# Designing a nanobody against a Hemiselmis A/B barrel protein

The target is the stress-response A/B barrel domain-containing protein from Hemiselmis.

Target sequence: MPVKHIVLFKFKADAGDDKISAVKDGLLALKPSLPGILDMSFGATFMHDRAQGYTHALVVDLKDKDALTEYAGNADHVAVITNHIKPNLDAPPLAMDYEF

Starting nanobody, numbered sequentially: EVQLVESGGGLVQPGGSLRLSCAASGFTVLLSAMAWFRQAPGKEREGVSGILAQYLWVYYADSVKGRFTISSDNAKNTVYLQMNSLRPEDTAVYYCARLIPFGKDYPDEKYAEYWGKGTLVTVSS

The two are predicted to dock like this:
């Protein structure tokens, strides 16, 4: 069963465009190296009033739950989190996962 | 089924160290919010530390900050609490829990959905 992995990020107000672009580029670069990734998208919300302070979303389509586990633990993914995501976060990310 | 099994408790002298382990099964620690709580005799259970493993986001209660370190070994599906510079007031039963995500960075008992049986830590000379 394919998996939809959804992550909402609350980035610091002073996180510059270059820092957010590094997050986007680093995450999207994972797709060619992880065959379990079916699709990825990352973007800023344009509807702030209902976003409860979350600023950006990542959506990842994965082949199955095993692919989700591989994605989550992948060293390049962890490097993006450590070097680009975590330093710019204002709160813990919110994540949801479902099969489709 | 979900199981959380704590280990590593015991008797230790003040200033000593212990490492608690929480072995999880039935779910993936890497994809979960995990926390340690403790309950001293005659007191309400309180949050000690929390971890969102995928994002390396950690929380510590003020009373343990600088002395305790939460971590995970995602390959072993295990959460750890390294407790250093232990004091008599750290004496408690320590519980591992999995939290329902609620968008906050502190462990709150009302959002704990699964609990371990606990492991006793006694700090005494």
């Amino acid at each position: 069963m394919p998996v939809k992995h959804i992550v909402l990020f609350k980035f610091k107000a002073d996180a510059g465009d270059d820092k957010i672009s590094a997050v986007k580029d680093g995450l999207l670069a994972l797709k060619p190296s992880l065959p379990g990734i079916l699709d990825m998208s990352f973007g800023a919300t344009f509807m702030h009033d209902r976003a409860q302070g979350y600023t950006h979303a990542l959506v990842v389509d994965l082949k199955d739950k095993d692919a989700l586990t591989e994605y989550a633990g992948n060293a390049d993914h962890v490097a993006v989190i450590t070097n680009h995501i975590k330093p710019n976060l204002d709160a813990p990310p919110l994540a949801m996962d479902y099969e489709f | 089924e979900v199981q959380l099994v704590e280990s590593g408790g015991g008797l230790v002298q003040p200033g000593g160290s212990l490492r608690l382990s929480c072995a999880a099964s039935g779910f993936t620690v890497l994809l979960s919010a995990m926390a340690w709580f403790r309950q001293a005799p005659g007191k309400e259970r309180e949050g000690v530390s929390g971890i969102l493993a995928q994002y390396l986001w950690v929380y510590y209660a003020d009373s343990v900050k600088g002395r305790f370190t939460i971590s995970s070994d995602n390959a072993k599906n295990t959460v750890y609490l390294q407790m250093n510079s232990l004091r008599p007031e750290d004496t408690a039963v320590y519980y591992c829990a999995r939290l329902i995500p609620f968008g906050k960075d502190y462990p709150d008992e009302k959002y704990a959905e699964y609990w371990g049986k606990g492991t006793l830590v006694t700090v005494s000379s």

All structures and outcomes here are model predictions, untested by experiment.

## The CDR2 and CDR1 contacts

Problem 1. What happens to binding if we make Q54->Y, Y55->V and W57->L in the binder's CDR2?

Solution. Predicted binding weakens, and no reliable pose emerges. In the starting design, our reference, Q54 only grazes the target, Y55 lies against target V7, F9, I81, I85 and P93, and W57 covers target L89, A91 and P92. Shrinking both aromatics probably leaves these nonpolar surfaces poorly covered.

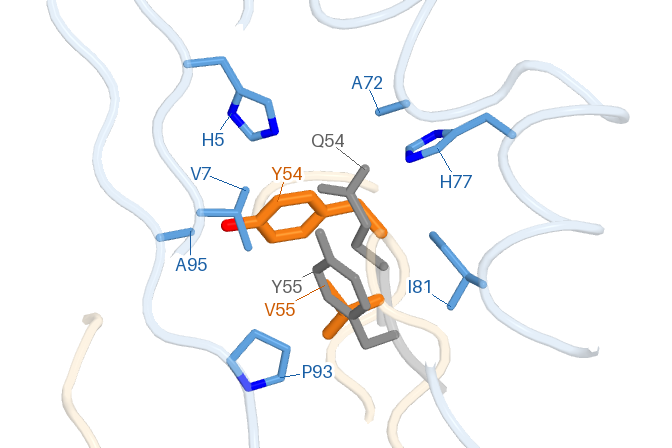
Y55->V and Q54->Y near target V7, H77, I81 and P93, with old side chains gray, new ones orange and target residues blue. In every panel, a dashed line is a polar contact in that particular model; some don't hold up in repeat predictions, and the text doesn't count them.

Problem 2. Is the variant with L30->P and G103->R a weaker or stronger partner?

Solution. Weaker, the model suggests, with an uncertain pose. L30 in CDR1 rests on target A72, while G103 in CDR3 skims target Y54. Proline may distort one loop, or arginine crowd the other.

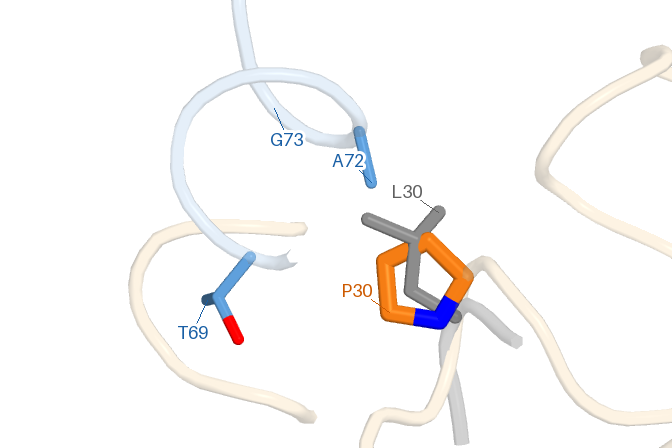
L30->P beside target T69, A72 and G73.

Problem 3. Rank Q54->E, L56->S and W57->F against the reference: which binds more strongly?

Solution. Neither; they are predicted to be equivalent, so the reference stays. E54 settles against target A72 and H77. S56 keeps the hydrogen bond to target K86, a backbone bond that needs no leucine. F57 covers tryptophan's patch plus target K86 and P93, suggesting that another aromatic can serve.

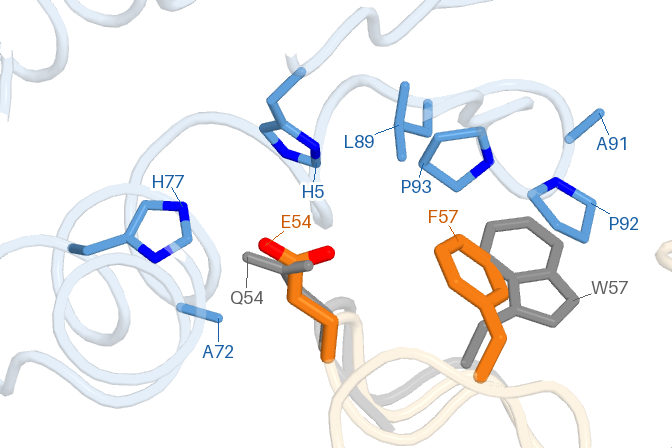
W57->F and Q54->E near target A72, H77, L89 and P92.

Problem 4. With Y55->I and L56->E, would you call the binder stronger or weaker?

Solution. Weaker, by prediction, and its placement is unclear. Glutamate might seem a good neighbour for target K86, but isoleucine lacks the reach of the Y55 ring, which may matter more.

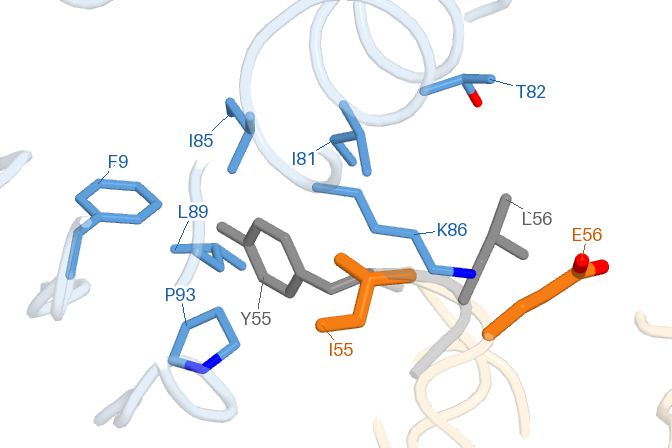
Y55->I and L56->E near target F9, I81, I85 and K86.

Problem 5. What do L30->I, L52->P, Y55->I and G103->S do to binding?

Solution. It is expected to weaken, with no dependable pose. L52 only brushes target P92 and P93, but proline there could bend CDR2. The loss of the Y55 ring is another suspect.

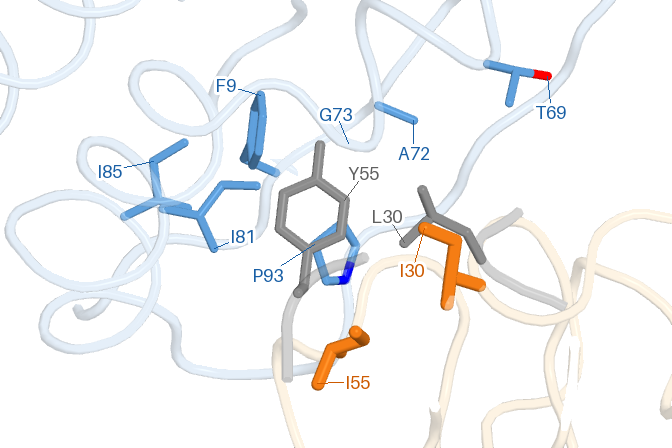
Y55->I and L30->I, overlaid on the reference pose, near target F9, A72 and I81.

Problem 6. Do T28->P, L30->I and Y111->D make a weaker or stronger partner?

Solution. Stronger, according to the model, and this becomes the reference. P28 grazes target T69 as threonine does, I30 keeps the contact with target A72, and position 111 in CDR3 makes no lasting contact. Proline might stiffen CDR1, but the contacts do not explain the gain.

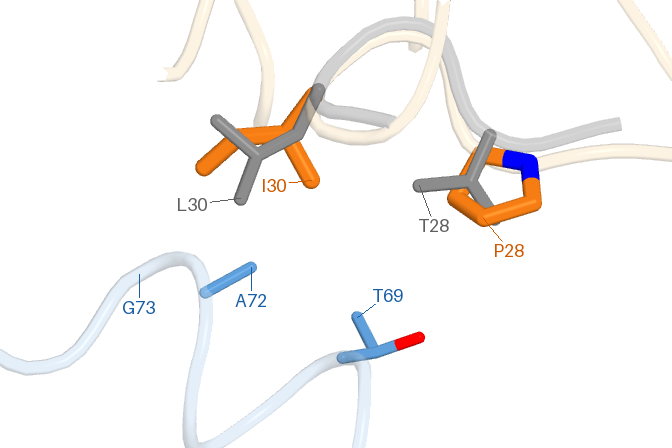
L30->I and T28->P beside target T69, A72 and G73.

## The nonpolar patch and neighbouring loops

Problem 7. Which binds more strongly, the reference or a variant with P28->L, Y55->V, W57->V and D105->F?

Solution. The reference, by a wide predicted margin; the variant finds no convincing pose. Two small valines probably cannot replace the rings lying on target F9, I81, L89 and P92. D105, which also leans on target P92, changes too, so the blame cannot be divided.

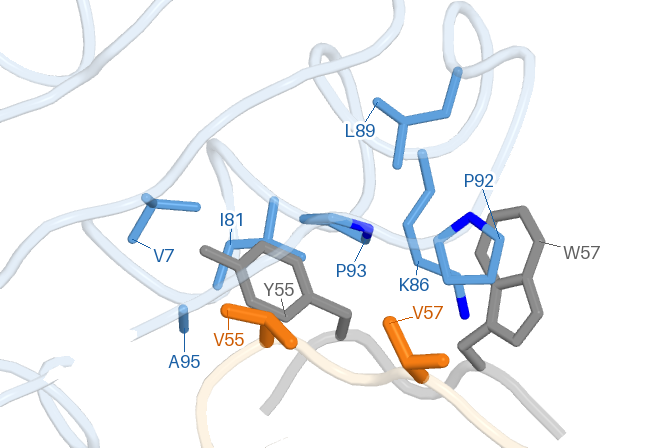
Y55->V and W57->V near target I81, L89, P92 and P93.

Problem 8. Would P28->V, L52->I, P101->F and G103->D give a stronger or weaker binder?

Solution. Neither; predicted binding is comparable, and the reference stays. V28 still grazes target T69, and I52 sits more firmly on target P92. In CDR3, F101 and D103 lose the faint contacts of their predecessors, including those with target L94. These edge positions appear fairly tolerant.

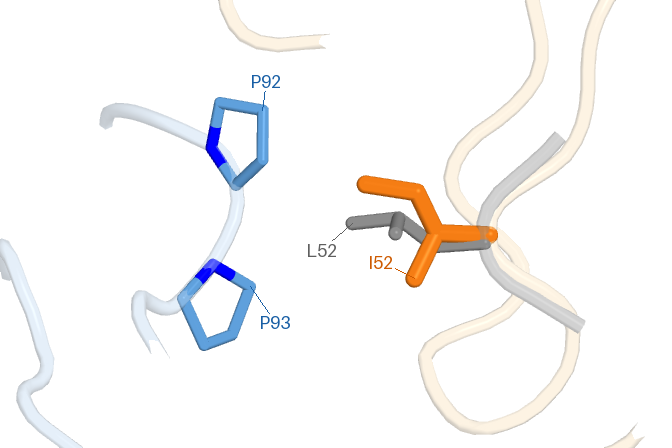
L52->I beside target P92 and P93.

Problem 9. How does binding respond to L31->W, Y55->Q, P101->I and G103->Y?

Solution. It drops sharply in the model, leaving no trustworthy pose. Polar glutamine is a poor chemical match for target F9, I81 and I85. Tryptophan may also be too bulky where L31 fits against target L68 and A72.

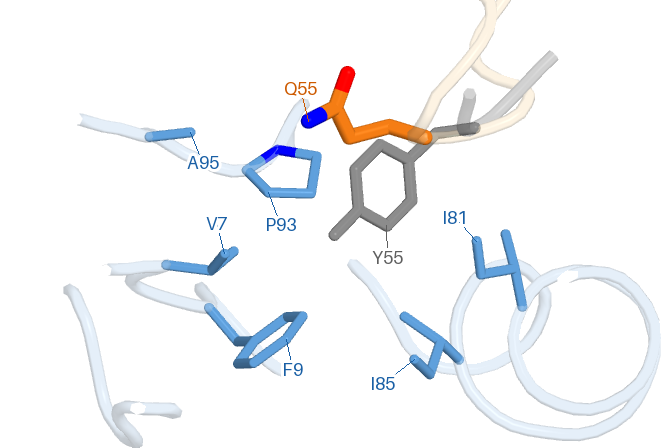
Y55->Q near target F9, I81, I85 and P93.

Problem 10. Is the variant with L31->P, Y55->R and D105->N a weaker or stronger partner?

Solution. Much weaker, the prediction says, and the pose is unresolved. Arginine would bring a charge to the greasy Y55 site, while proline could disturb CDR1 beside target L68 and A72. D105->N, next to target P92, is chemically milder.

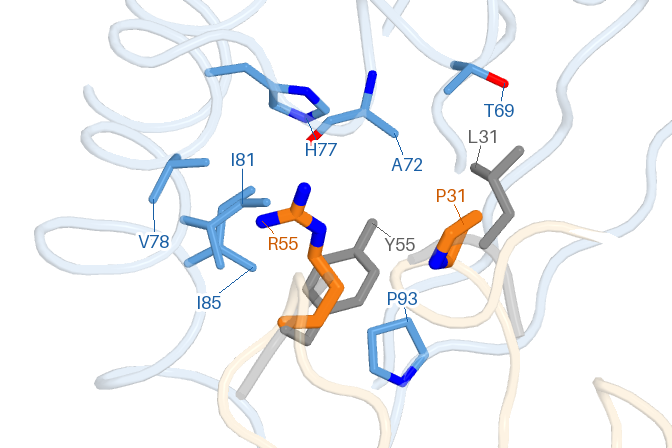
Y55->R and L31->P, overlaid on the reference pose, near target A72, I81 and I85.

Problem 11. Rank Y55->L with W57->L against the reference: which binds better?

Solution. The reference is predicted to be far stronger, and the variant cannot be placed reliably. Leucine keeps both positions hydrophobic, so greasiness alone seems insufficient. At least one of these sites, around target I81 and P92, probably needs a broad, flat ring.

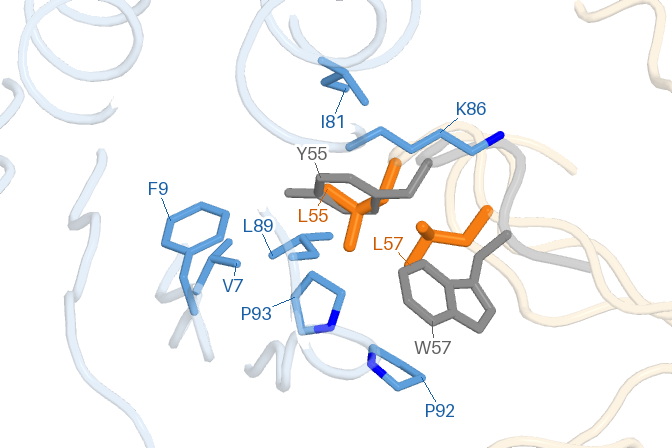
W57->L and Y55->L near target F9, I81, L89 and P92.

Problem 12. Would you call the binder stronger or weaker after Y55->L, L56->I, F102->L and G103->F?

Solution. Far weaker, as modelled, without a settled pose. F102 and G103 only skim target Y54 and L94, and L56 bonds to target K86 through the backbone. W57 is intact this time, which points toward Y55, though this step does not isolate it.

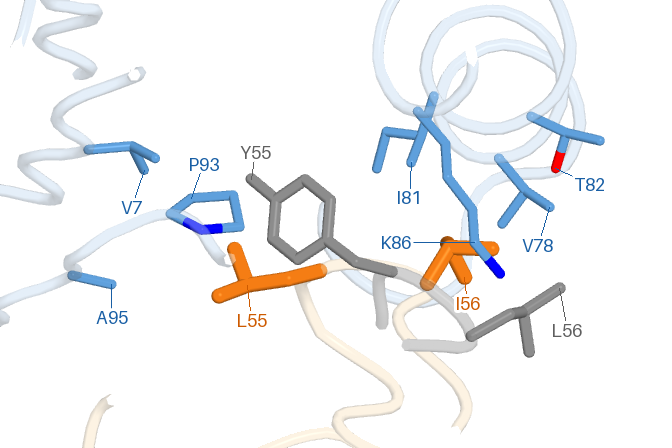
Y55->L and L56->I near target I81, K86 and P93.

## The rim of the interface

Problem 13. What happens to binding with A53->V, Q54->E, L56->S and F102->L?

Solution. Predicted binding improves, and all four mutations enter the reference. Q54 contacts target A72 and I81; E54 contacts target A72 and H77, where a carboxylate may suit the histidine. S56 preserves the backbone bond to target K86, while V53 and L102 make no lasting contact. E54 and S56 bring no gain alongside F57 in step 3, so their effect may depend on context.

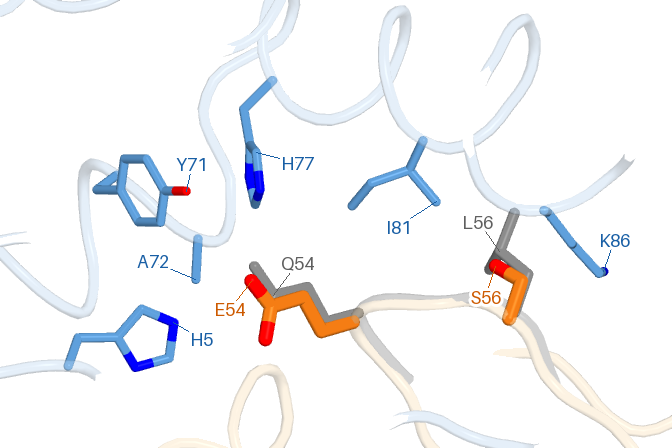
Q54->E and L56->S near target A72, H77, I81 and K86.

Problem 14. Do V58->I, P107->V and K110->E make a weaker or stronger partner?

Solution. Stronger, the model indicates, so they are carried forward. None of these positions holds a contact before or after, but binder Y106 now rests on target P92. Replacing the neighbouring proline may let CDR3 rearrange.

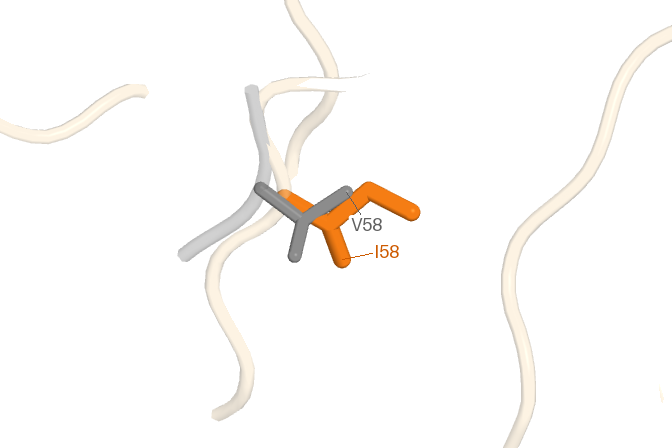
V58->I, with no target residue close enough to draw.

Problem 15. Rank I30->F, S56->A and Y106->V against the reference: which binds more strongly?

Solution. The reference, by a large computed margin. F30 still meets target A72, and A56 keeps the backbone bond to target K86. However, V106 leaves target P92, which binder D105 now touches, and binder E54 loses target A72. Crowding by phenylalanine, or loss of the tyrosine ring or serine hydroxyl, could be responsible.

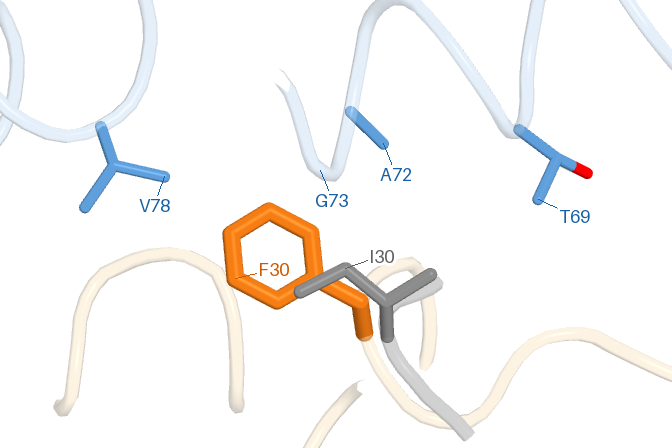
I30->F near target T69, A72, G73 and V78.

Problem 16. With P101->R and E113->D in CDR3, is the binder stronger or weaker?

Solution. Stronger, by prediction, and this becomes the reference. Neither position touches the target steadily, before or after. Elsewhere, binder L52 gains contact with target P92, Y55 with target I85 and W57 with target D90, while binder Y106 leaves target P92. The benefit seems indirect, perhaps from better seating of CDR2.

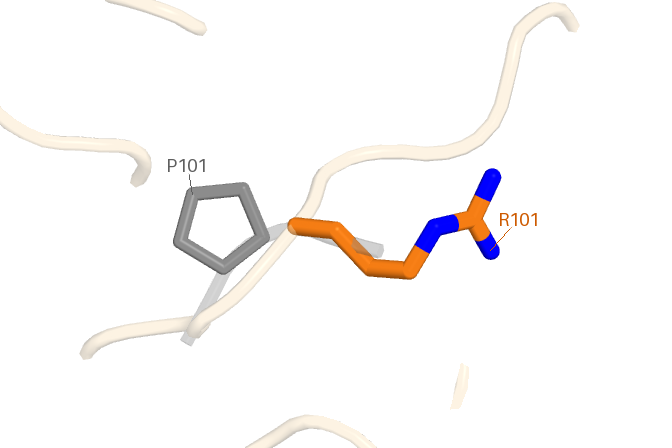
P101->R, with no target residue close enough to draw.

## Around binder positions 52 and 55

Problem 17. What do P28->T, L52->W and G103->M do to binding?

Solution. Predicted binding falls steeply. Positions 28 and 103 keep their faint contacts with target T69 and P92. W52 spreads from target P92 onto P93, L94 and A95, and binder Y55 reaches target V7, but binder L31 loses target A72. The bulky ring may tilt the nanobody; more contact need not mean a better fit.

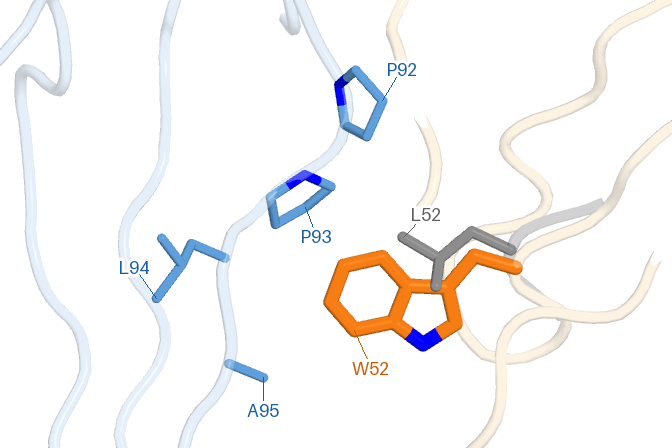
L52->W beside target P92, P93, L94 and A95.

Problem 18. Is the variant with P28->L, L31->Y, Y55->R and S56->G a weaker or stronger partner?

Solution. Much weaker, the model suggests, with no credible pose. Arginine again replaces the ring on the nonpolar patch. Tyrosine may also crowd target L68 and A72, and glycine may loosen the backbone that bonds to target K86.

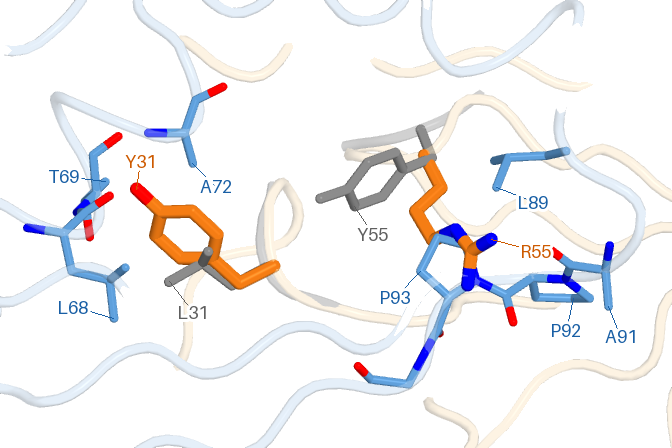
Y55->R and L31->Y, overlaid on the reference pose, near target L68, A72 and P93.

Problem 19. Which binds more strongly, the reference or a variant with L52->W, Y55->A and S56->N?

Solution. The reference is predicted to be far stronger. The variant shifts its pose: A55 leaves the nonpolar patch and joins N56 in backbone bonding to target K86, while W52 reaches target I81, L89, P92 and P93. Binder E54 trades target A72 and H77 for I81. Tryptophan apparently takes over part of the tyrosine's site without making up for it.

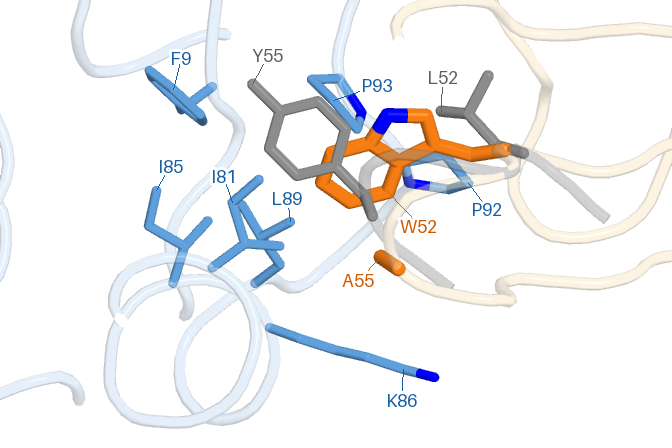
Y55->A and L52->W near target I81, K86, L89 and P93.

## What this target wants

The best design combines the mutations of steps 6, 13, 14 and 16. It is predicted to bind far better than the start, with moderate confidence in its interface.

Final sequence: EVQLVESGGGLVQPGGSLRLSCAASGFPVILSAMAWFRQAPGKEREGVSGILVEYSWIYYADSVKGRFTISSDNAKNTVYLQMNSLRPEDTAVYYCARLIRLGKDYVDEEDADYWGKGTLVTVSS

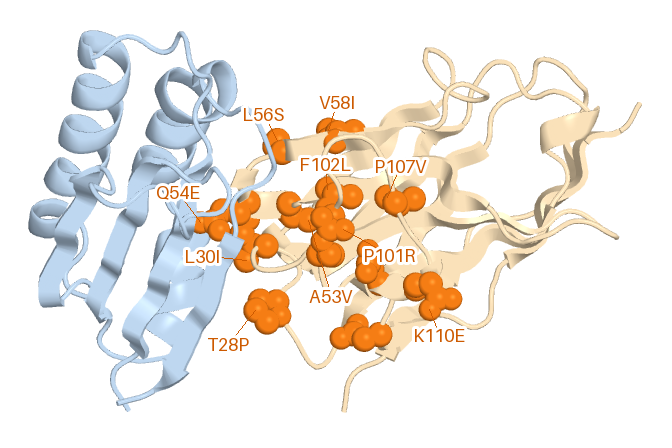
The final complex, with the target pale blue, the binder pale orange and side chains that differ from the start as orange spheres.

The predictions favor an interface carried by CDR2. They favor tyrosine at binder position 55, against target F9, I81, I85 and P93: every variant replacing it fares worse, although each carries other mutations too. Position 57 suits an aromatic over target L89 to P92, with tryptophan retained and phenylalanine apparently tolerated. Position 56 supplies a backbone bond to target K86, for which serine suffices, and E54 fits beside target A72 and H77.

Around this core, the models favor medium-sized aliphatic side chains in the binder: I30 and L31 on the target helix bearing L68 and A72, and L52 on target P92. In the final model, binder K104 adds a salt bridge and a hydrogen bond to the backbone of target D90, though no step tests it.

The predictions argue against small, aliphatic, polar or charged replacements for Y55 and, less firmly, against small side chains at 57, proline at 30, 31 or 52, and bulky rings at those same three positions. They favor keeping the two central aromatics and varying the surrounding loops, since every predicted gain includes mutations with no steady target contact.